The target is GDP-mannose pyrophosphatase from Gammaproteobacteria.

Target sequence: MPKKLDPDVRVLHQGEFLLLLRREHWEYVIRPNSSGACFVIAVTDADELVLVEQYRWPLRVNTIELPAGIIGDSEAFADEDAATSALRELEEETGFRGRDARLIFTAPTAGGLTAEQSYFVRVTGLTRVSAGGGVDDEAITVHCVKVSEVDDFVAAQQARGLQVDARIFAALHLLSRERR

Starting nanobody, numbered sequentially along the chain: QVQLVETGGGLVQAGGSLRLSCAASGRISSTLIIAWFRQAPGTEREFVALIYWRGFAKYADSVKGRFVISRDNDKNMAYLQMNSLKSEDTAIYYCGALYETLRQVGPTPSRFHYWGQGTQVTVSS

Computed backbone of the complex, before any changes:
Amino acid sequence: MPKKLDPDVRVLHQGEFLLLLRREHWEYVIRPNSSGACFVIAVTDADELVLVEQYRWPLRVNTIELPAGIIGDSEAFADEDAATSALRELEEETGFRGRDARLIFTAPTAGGLTAEQSYFVRVTGLTRVSAGGGVDDEAITVHCVKVSEVDDFVAAQQARGLQVDARIFAALHLLSRERR
Amino acid sequence: QVQLVETGGGLVQAGGSLRLSCAASGRISSTLIIAWFRQAPGTEREFVALIYWRGFAKYADSVKGRFVISRDNDKNMAYLQMNSLKSEDTAIYYCGALYETLRQVGPTPSRFHYWGQGTQVTVSS
Repeated sequence: MPKKLDPDVRVLHQGEFLLLLRREHWEYVIRPNSSGACFVIAVTDADELVLVEQYRWPLRVNTIELPAGIIGDSEAFADEDAATSALRELEEETGFRGRDARLIFTAPTAGGLTAEQSYFVRVTGLTRVSAGGGVDDEAITVHCVKVSEVDDFVAAQQARGLQVDARIFAALHLLSRERR
Repeated sequence: QVQLVETGGGLVQAGGSLRLSCAASGRISSTLIIAWFRQAPGTEREFVALIYWRGFAKYADSVKGRFVISRDNDKNMAYLQMNSLKSEDTAIYYCGALYETLRQVGPTPSRFHYWGQGTQVTVSS
């Protein structure tokens, strides 16, 4: 069952992965079988923020990002929530299994472009259970970066021509708040 | 954690039809993609068809027009209707599943984390 749309929304185009919609005069996109995207704030016992490097086709470069995944439609599935999705995606992308996960912050992903919400999930109790890196052509590189060194790490990646997702700085702020 | 069980395999004459079923249980999500792959002796597992939660389907060129994938989300079932079968379709057919991600990736076996045990399809001439 596809996600129920508000009566004042029209579908302009249906792609394989996205719907192009229109509300009033505004065009935007959604993922039709999702309630949002989760972004994982996971820190190792060595105080390292877990980050991923991957190629982003729309940007045509590699990026540095938080581990992230799609949250399924929570109205259709009671078990689908941001914490559950975050644990699954963290392990699949990075090889770290988390013991505990909790949603700590929600914000729009890009309010002028999509109705998607970003769900920031704090994950603790990390244990490495595999190499991670996704599978085959996903080519995900895992970076474990000391929280105190993330700013320098980001500058170094930008000097290499990579782009860095702004949510990493939101994660640093949220971690800082937790430690006060 | 998804568990998958295939049924419906068997022996069929060339030109005939067969319908495979895949029952999914465990952690079901609207992001769950279900696919069929097949493997003949001495070959690698090859993509046959996949279906997204909302019913969008993709097919390998070798089966387009002959096979139809479908799913019943209320029953957590996926089906592969195989028509106009050829001897080349003889293989063990596997149902696979993965959760859709923020990466729009193609249908290779290594991307699928959950697998059934397979069901044999044999097409005789």

All structures and binding outcomes here are computed predictions, not measurements.

## Round 1: E100->D and S110->I

In the binder's CDR3, E100 hydrogen-bonds to target N33 and rests against I70, while S110 hydrogen-bonds to target D136. Relative to the parent sequence, the substitutions weaken the predicted interaction.

Both new residues keep a neighbor but lose their hydrogen bonds, and the pose shifts. Aspartate may be too short to reach N33, and isoleucine has no hydroxyl to offer. The parent sequence stays.

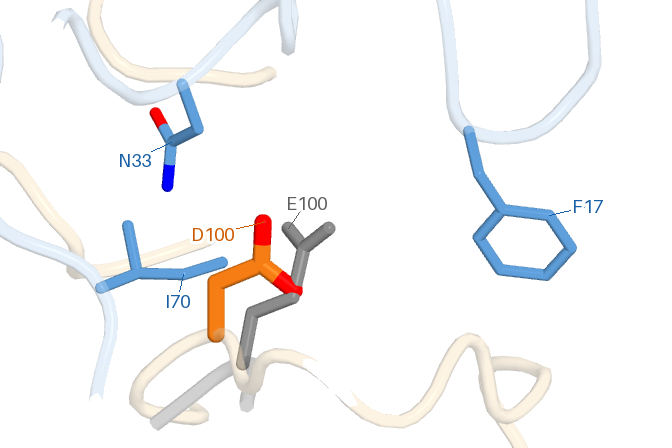
E100->D near target F17, N33 and I70, with the old side chain gray, the new one orange and target residues blue. Here and below, any dashes link polar atoms that lie close in one sampled model; the text counts only contacts that most of the models share.

## Round 2: K58->A and Y114->T

Binder K58, in CDR2, forms a salt bridge with target E16; CDR3's Y114 grazes target E92. The substitutions make predicted binding much weaker.

No reliable pose emerges, and the pair is dropped. Losing the charge opposite E16 is a plausible cause, though Y114->T may contribute.

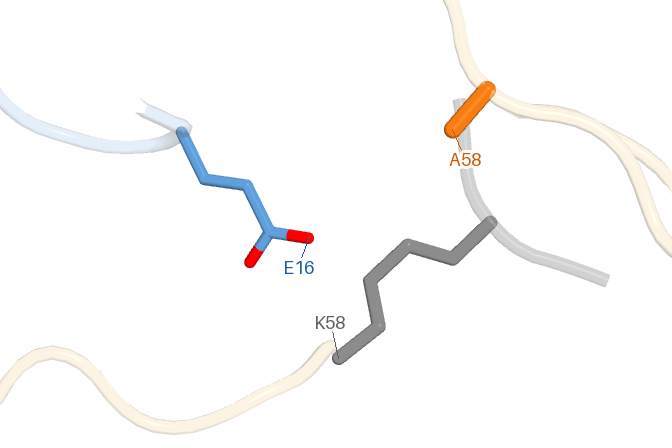
K58->A beside target E16.

## Round 3: Y99->F and V105->P

In CDR3, Y99 lies against target R88 and V105 brushes target E138. Against the parent sequence, this variant is predicted to be much weaker.

Its placement is uncertain, and it is discarded. Proline could distort the loop, but its effect cannot be separated from the loss of the tyrosine hydroxyl.

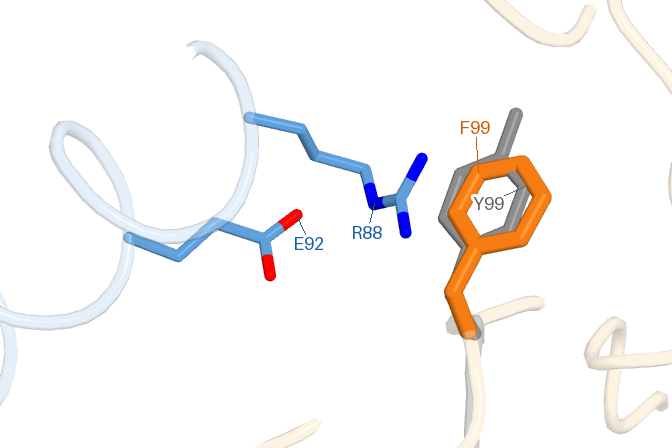
Y99->F near target R88 and E92.

## Round 4: R103->Q and Y114->N

CDR3's R103 forms salt bridges with target E93 and E138 and touches I140; binder Y114 skims target E92. The computed binding outlook is negative.

There is no dependable pose to inspect. Neutral glutamine cannot replace two salt bridges, which may explain the decline. Neither substitution is kept.

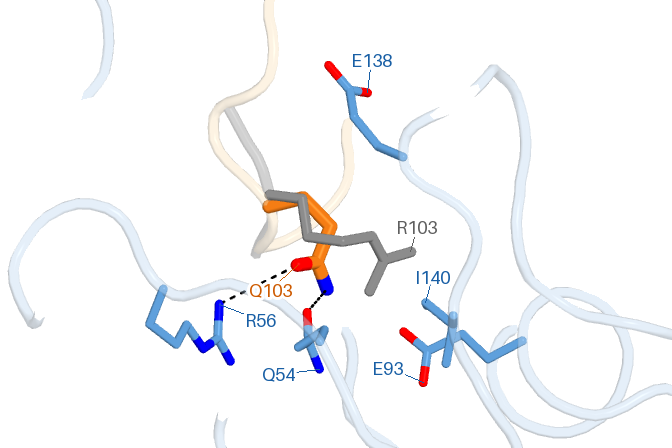
R103->Q among target Q54, R56, E93, E138 and I140.

## Round 5: T31->E and Y99->F

CDR1's T31 sits against target I70, and binder Y99 against target R88. The variant's predicted grip loosens.

Binder E31 gains a salt bridge with target R88 and hydrogen bonds to N33, G72 and S85, while F99 still meets R88. However, the pose shifts, and the binder's I28 and S29 lose target F77 and E80. The new contacts apparently do not repay those displaced, so the parent sequence stays.

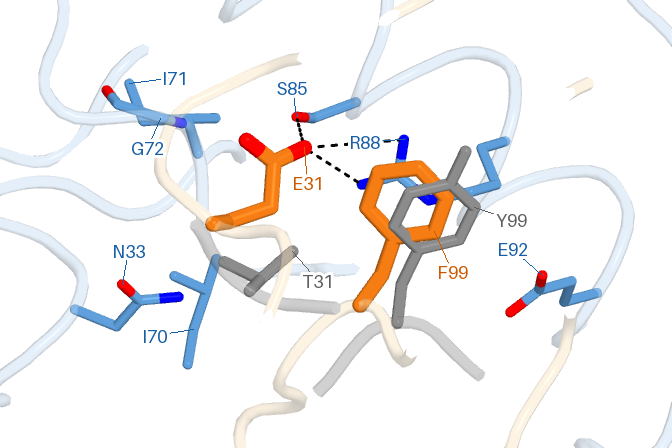
T31->E and Y99->F with target N33, I70, I71, G72, S85, R88 and E92.

## Round 6: S30->G and R111->H

CDR1's S30 hydrogen-bonds to target N33 and D73; CDR3's R111 leans on target V135. Built into the parent sequence, the pair is predicted to loosen binding greatly.

The complex is too uncertain to read, and the variant is dropped. Glycine removes a bonding hydroxyl and histidine shortens the reach at 111; either could matter.

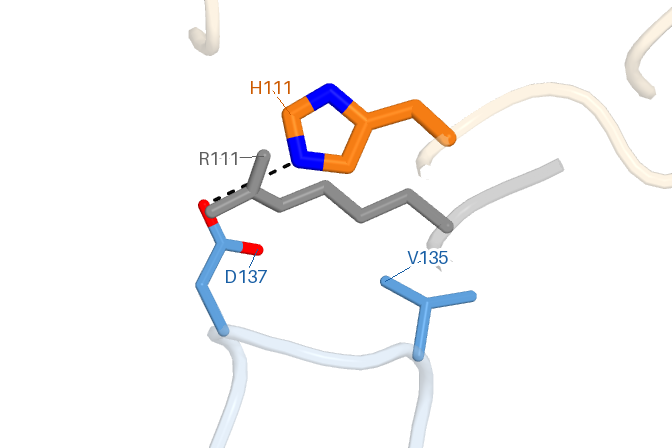
R111->H near target V135 and D137.

## Round 7: Y99->T and H113->E

Binder Y99 contacts target R88, and CDR3's H113 lightly touches target V135. Relative to the parent sequence, the modelled interaction is much weaker.

No trustworthy pose results, and neither change is kept. Threonine lacks the ring that met R88, and glutamate may be unwelcome near the target's acidic D136–E138 loop.

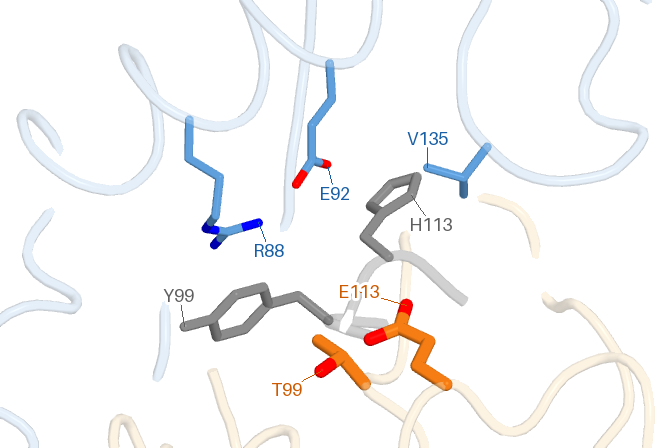
Y99->T and H113->E near target R88, E92 and V135.

## Round 8: Y99->L and R111->G

Binder Y99 and R111 rest on target R88 and V135, respectively. The substitutions make predicted binding weaker.

The binder's position is unresolved, so the pair is set aside. Leucine gives up the aromatic face and glycine the whole side chain, probably costing contact surface.

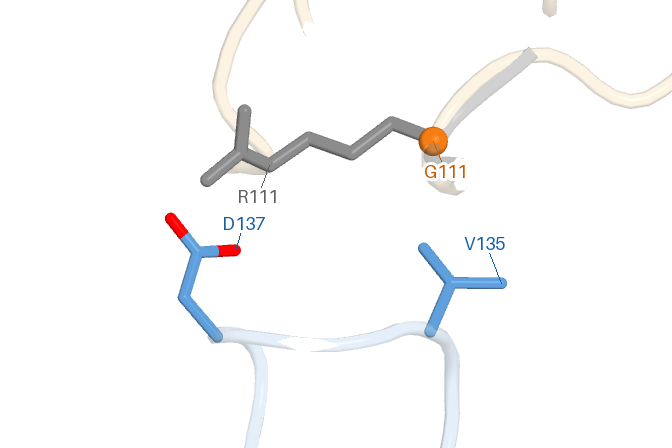
R111->G, overlaid on the parent sequence's pose, near target V135 and D137.

## Round 9: S30->N and Y114->Q

Binder S30 bonds to the target backbone at N33 and D73, while Y114 only just reaches target E92. Compared with the parent sequence, predicted binding is far weaker.

The variant has no credible pose and is dropped. Asparagine may fit serine's niche poorly, but Y114 has now changed in three weaker variants and could matter more than its light contact suggests.

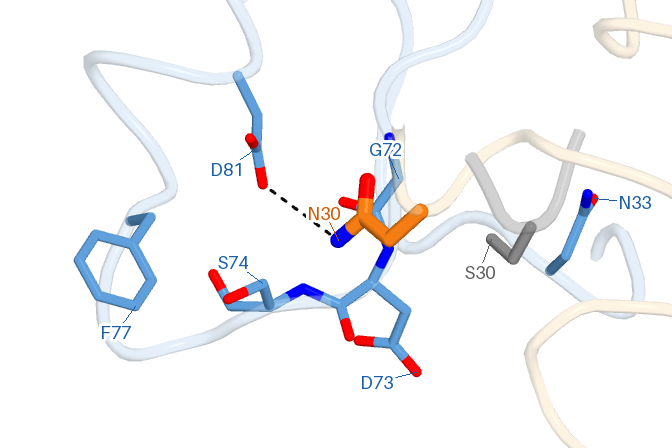
S30->N among target N33, G72, D73, S74, F77 and D81.

## Round 10: S29->L and Y99->F

CDR1's S29 hydrogen-bonds to target E80, and binder Y99 adjoins target R88. The computed outlook for binding is strongly negative.

No firm pose appears, and the parent sequence stays. Leucine cannot bond to E80, and since F99 allows a pose in round 5, suspicion leans toward S29->L.

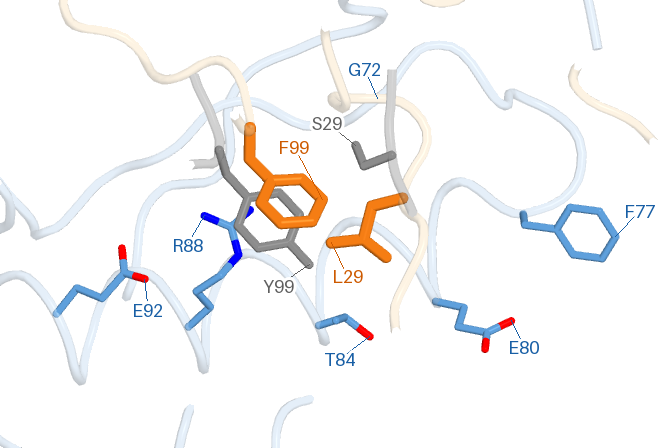
S29->L and Y99->F near target G72, F77, E80, T84, R88 and E92.

## Round 11: Y52->H and Y114->R

CDR2's Y52 hydrogen-bonds to target E16 and nestles against E16 and F17; binder Y114 grazes target E92. The variant's modelled grip loosens sharply.

Without a reliable pose, contacts cannot explain the result. Histidine keeps a ring and can hydrogen-bond, so it need not be the cause. The pair is discarded.

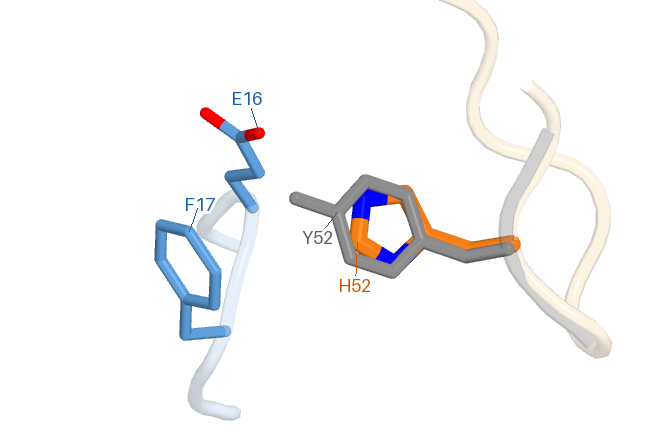
Y52->H, overlaid on the parent sequence's pose, beside target E16 and F17.

## Round 12: R27->Q and S30->G

In CDR1, R27 touches target T84, and S30 bonds to target N33 and D73. Introduced into the parent sequence, these substitutions loosen predicted binding.

Binder Q27 finds no lasting partner, and G30 only brushes the target. Despite gains at target N33 and I71, contacts with F77 and E80 disappear, suggesting that CDR1 is less well anchored. Neither change is kept.

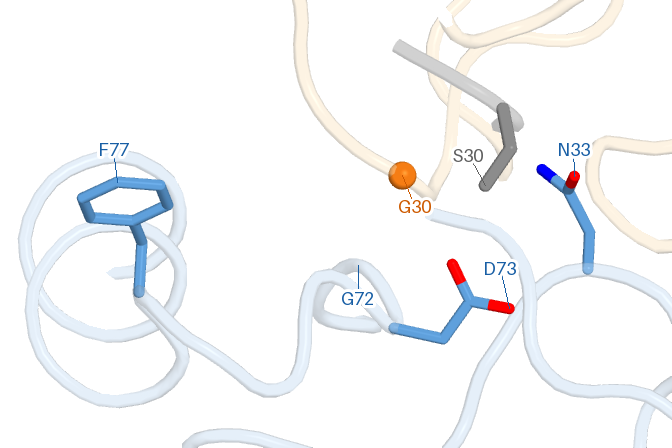
S30->G near target N33, G72, D73 and F77.

## Round 13: Y52->Q and A57->T

Binder Y52 contacts target E16 and F17, while A57, also in CDR2, has no steady target partner. Relative to the parent sequence, the predicted interaction is stronger.

Binder Q52 hydrogen-bonds to target N33 and the E16 backbone, and binder R54 trades its bond to the E16 backbone for one to P32. Glutamine's amide may suit this polar spot, though T57, still without a steady contact, could help by shaping the loop. This variant becomes the parent sequence.

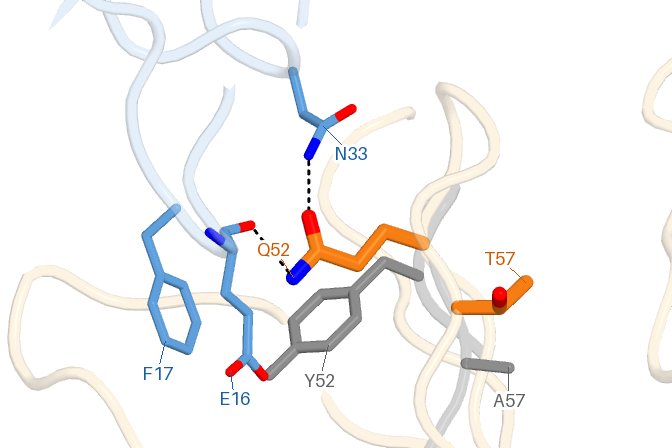
Y52->Q and A57->T with target E16, F17 and N33.

## Round 14: Q104->M and H113->S

CDR3's Q104 lies against target F17, and H113 now hydrogen-bonds to target E92 and touches V135. The substitutions make computed binding weaker.

Binder M104 holds no steady contact, although methionine might seem a good match for phenylalanine. Binder S113, probably too short, loses E92 and scarcely reaches V135. Both are dropped.

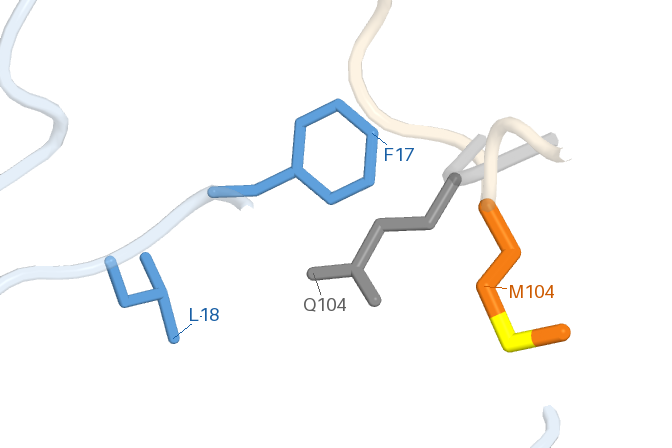
Q104->M near target F17 and L18.

## Round 15: R27->N and I28->S

In CDR1, R27 now sits near the like-charged target R88, and I28 rests on target F77. Versus the parent sequence, predicted binding is much weaker.

The pose becomes uncertain, and the variant is rejected. Losing the hydrophobic contact with F77 may outweigh any relief of repulsion.

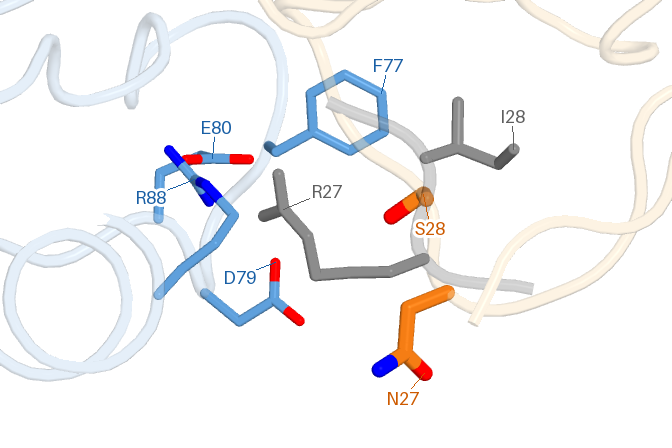
R27->N and I28->S, overlaid on the parent sequence's pose, near target F77, D79, E80 and R88.

## Round 16: E100->S and H113->F

Binder E100 bonds to target N33 and touches I70; H113 bonds to target E92 and touches V135. The predicted binding outlook is negative.

Binder S100 hardly reaches I70, while F113 keeps V135 but cannot bond to E92. As in round 1, two lost hydrogen bonds offer a likely explanation. The parent sequence stays.

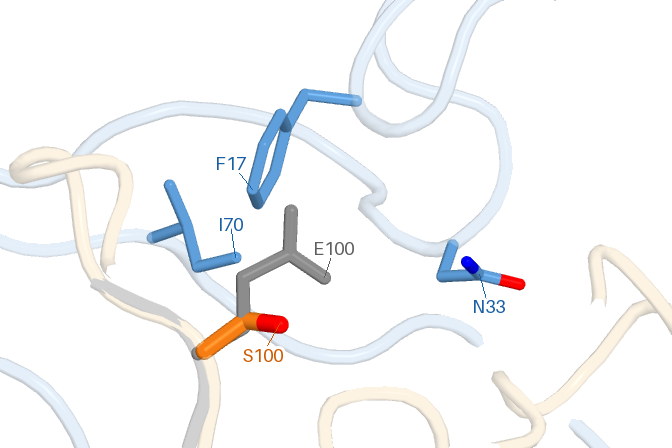
E100->S near target F17, N33 and I70.

## Round 17: Q52->H and K58->R

Binder Q52 bonds to target N33 and the E16 backbone, and K58 forms a salt bridge with E16. The variant's predicted grip tightens.

Binder H52 hydrogen-bonds to E16 and restores ring contact with E16 and F17, while R58 preserves the salt bridge. In CDR3, R103 gains a bond to target Q54, and E100 exchanges its N33 bond for contact with F17. The pair may enclose E16 better, though neither earns the credit alone. H52 also appears in round 11, so that loss probably reflects Y114->R or the different neighbors at 57 and 58. Both substitutions are kept.

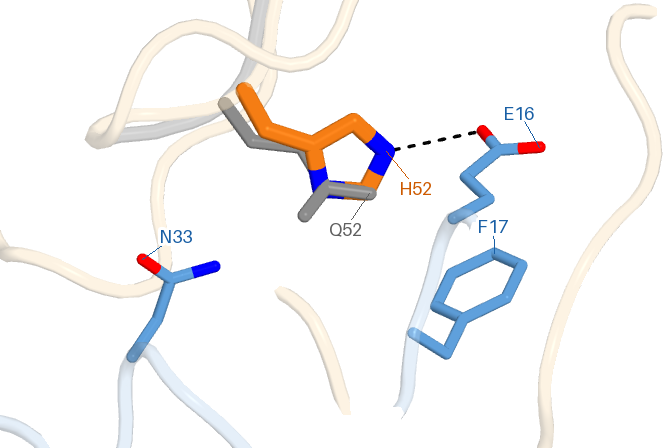
Q52->H beside target E16, F17 and N33.

## What the target wants

The best design carries Y52->H, A57->T and K58->R. It has a confidently modelled interface and is predicted to bind far better than the start.

Final sequence: QVQLVETGGGLVQAGGSLRLSCAASGRISSTLIIAWFRQAPGTEREFVALIHWRGFTRYADSVKGRFVISRDNDKNMAYLQMNSLKSEDTAIYYCGALYETLRQVGPTPSRFHYWGQGTQVTVSS

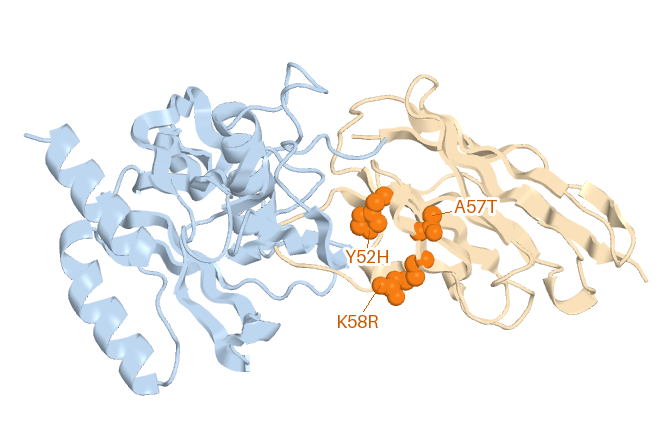
The final complex, with the target pale blue, the binder pale orange and side chains that differ from the start as orange spheres.

The predictions favor a CDR2 built around target E16, with a hydrogen-bonding side chain at 52 and a positive charge at 58. In CDR1, they favor hydrophobic I28 against target F77, with small hydroxyl side chains at 29 and 30 for target E80, N33 and D73.

In CDR3, the modelled interface uses R103 against the target's acidic E93 and E138, R111 against D137, and L102, never varied, against A37 and A68–I70. The predictions also favor retaining the long polar E100 and Q104, along with Y99, H113 and Y114.

Because substitutions come in pairs, individual preferences remain inferences. The changes to avoid appear to be removing charges that face target acids, shortening side chains that make contacts, and adding bonds that pull CDR1 away from target F77 and E80.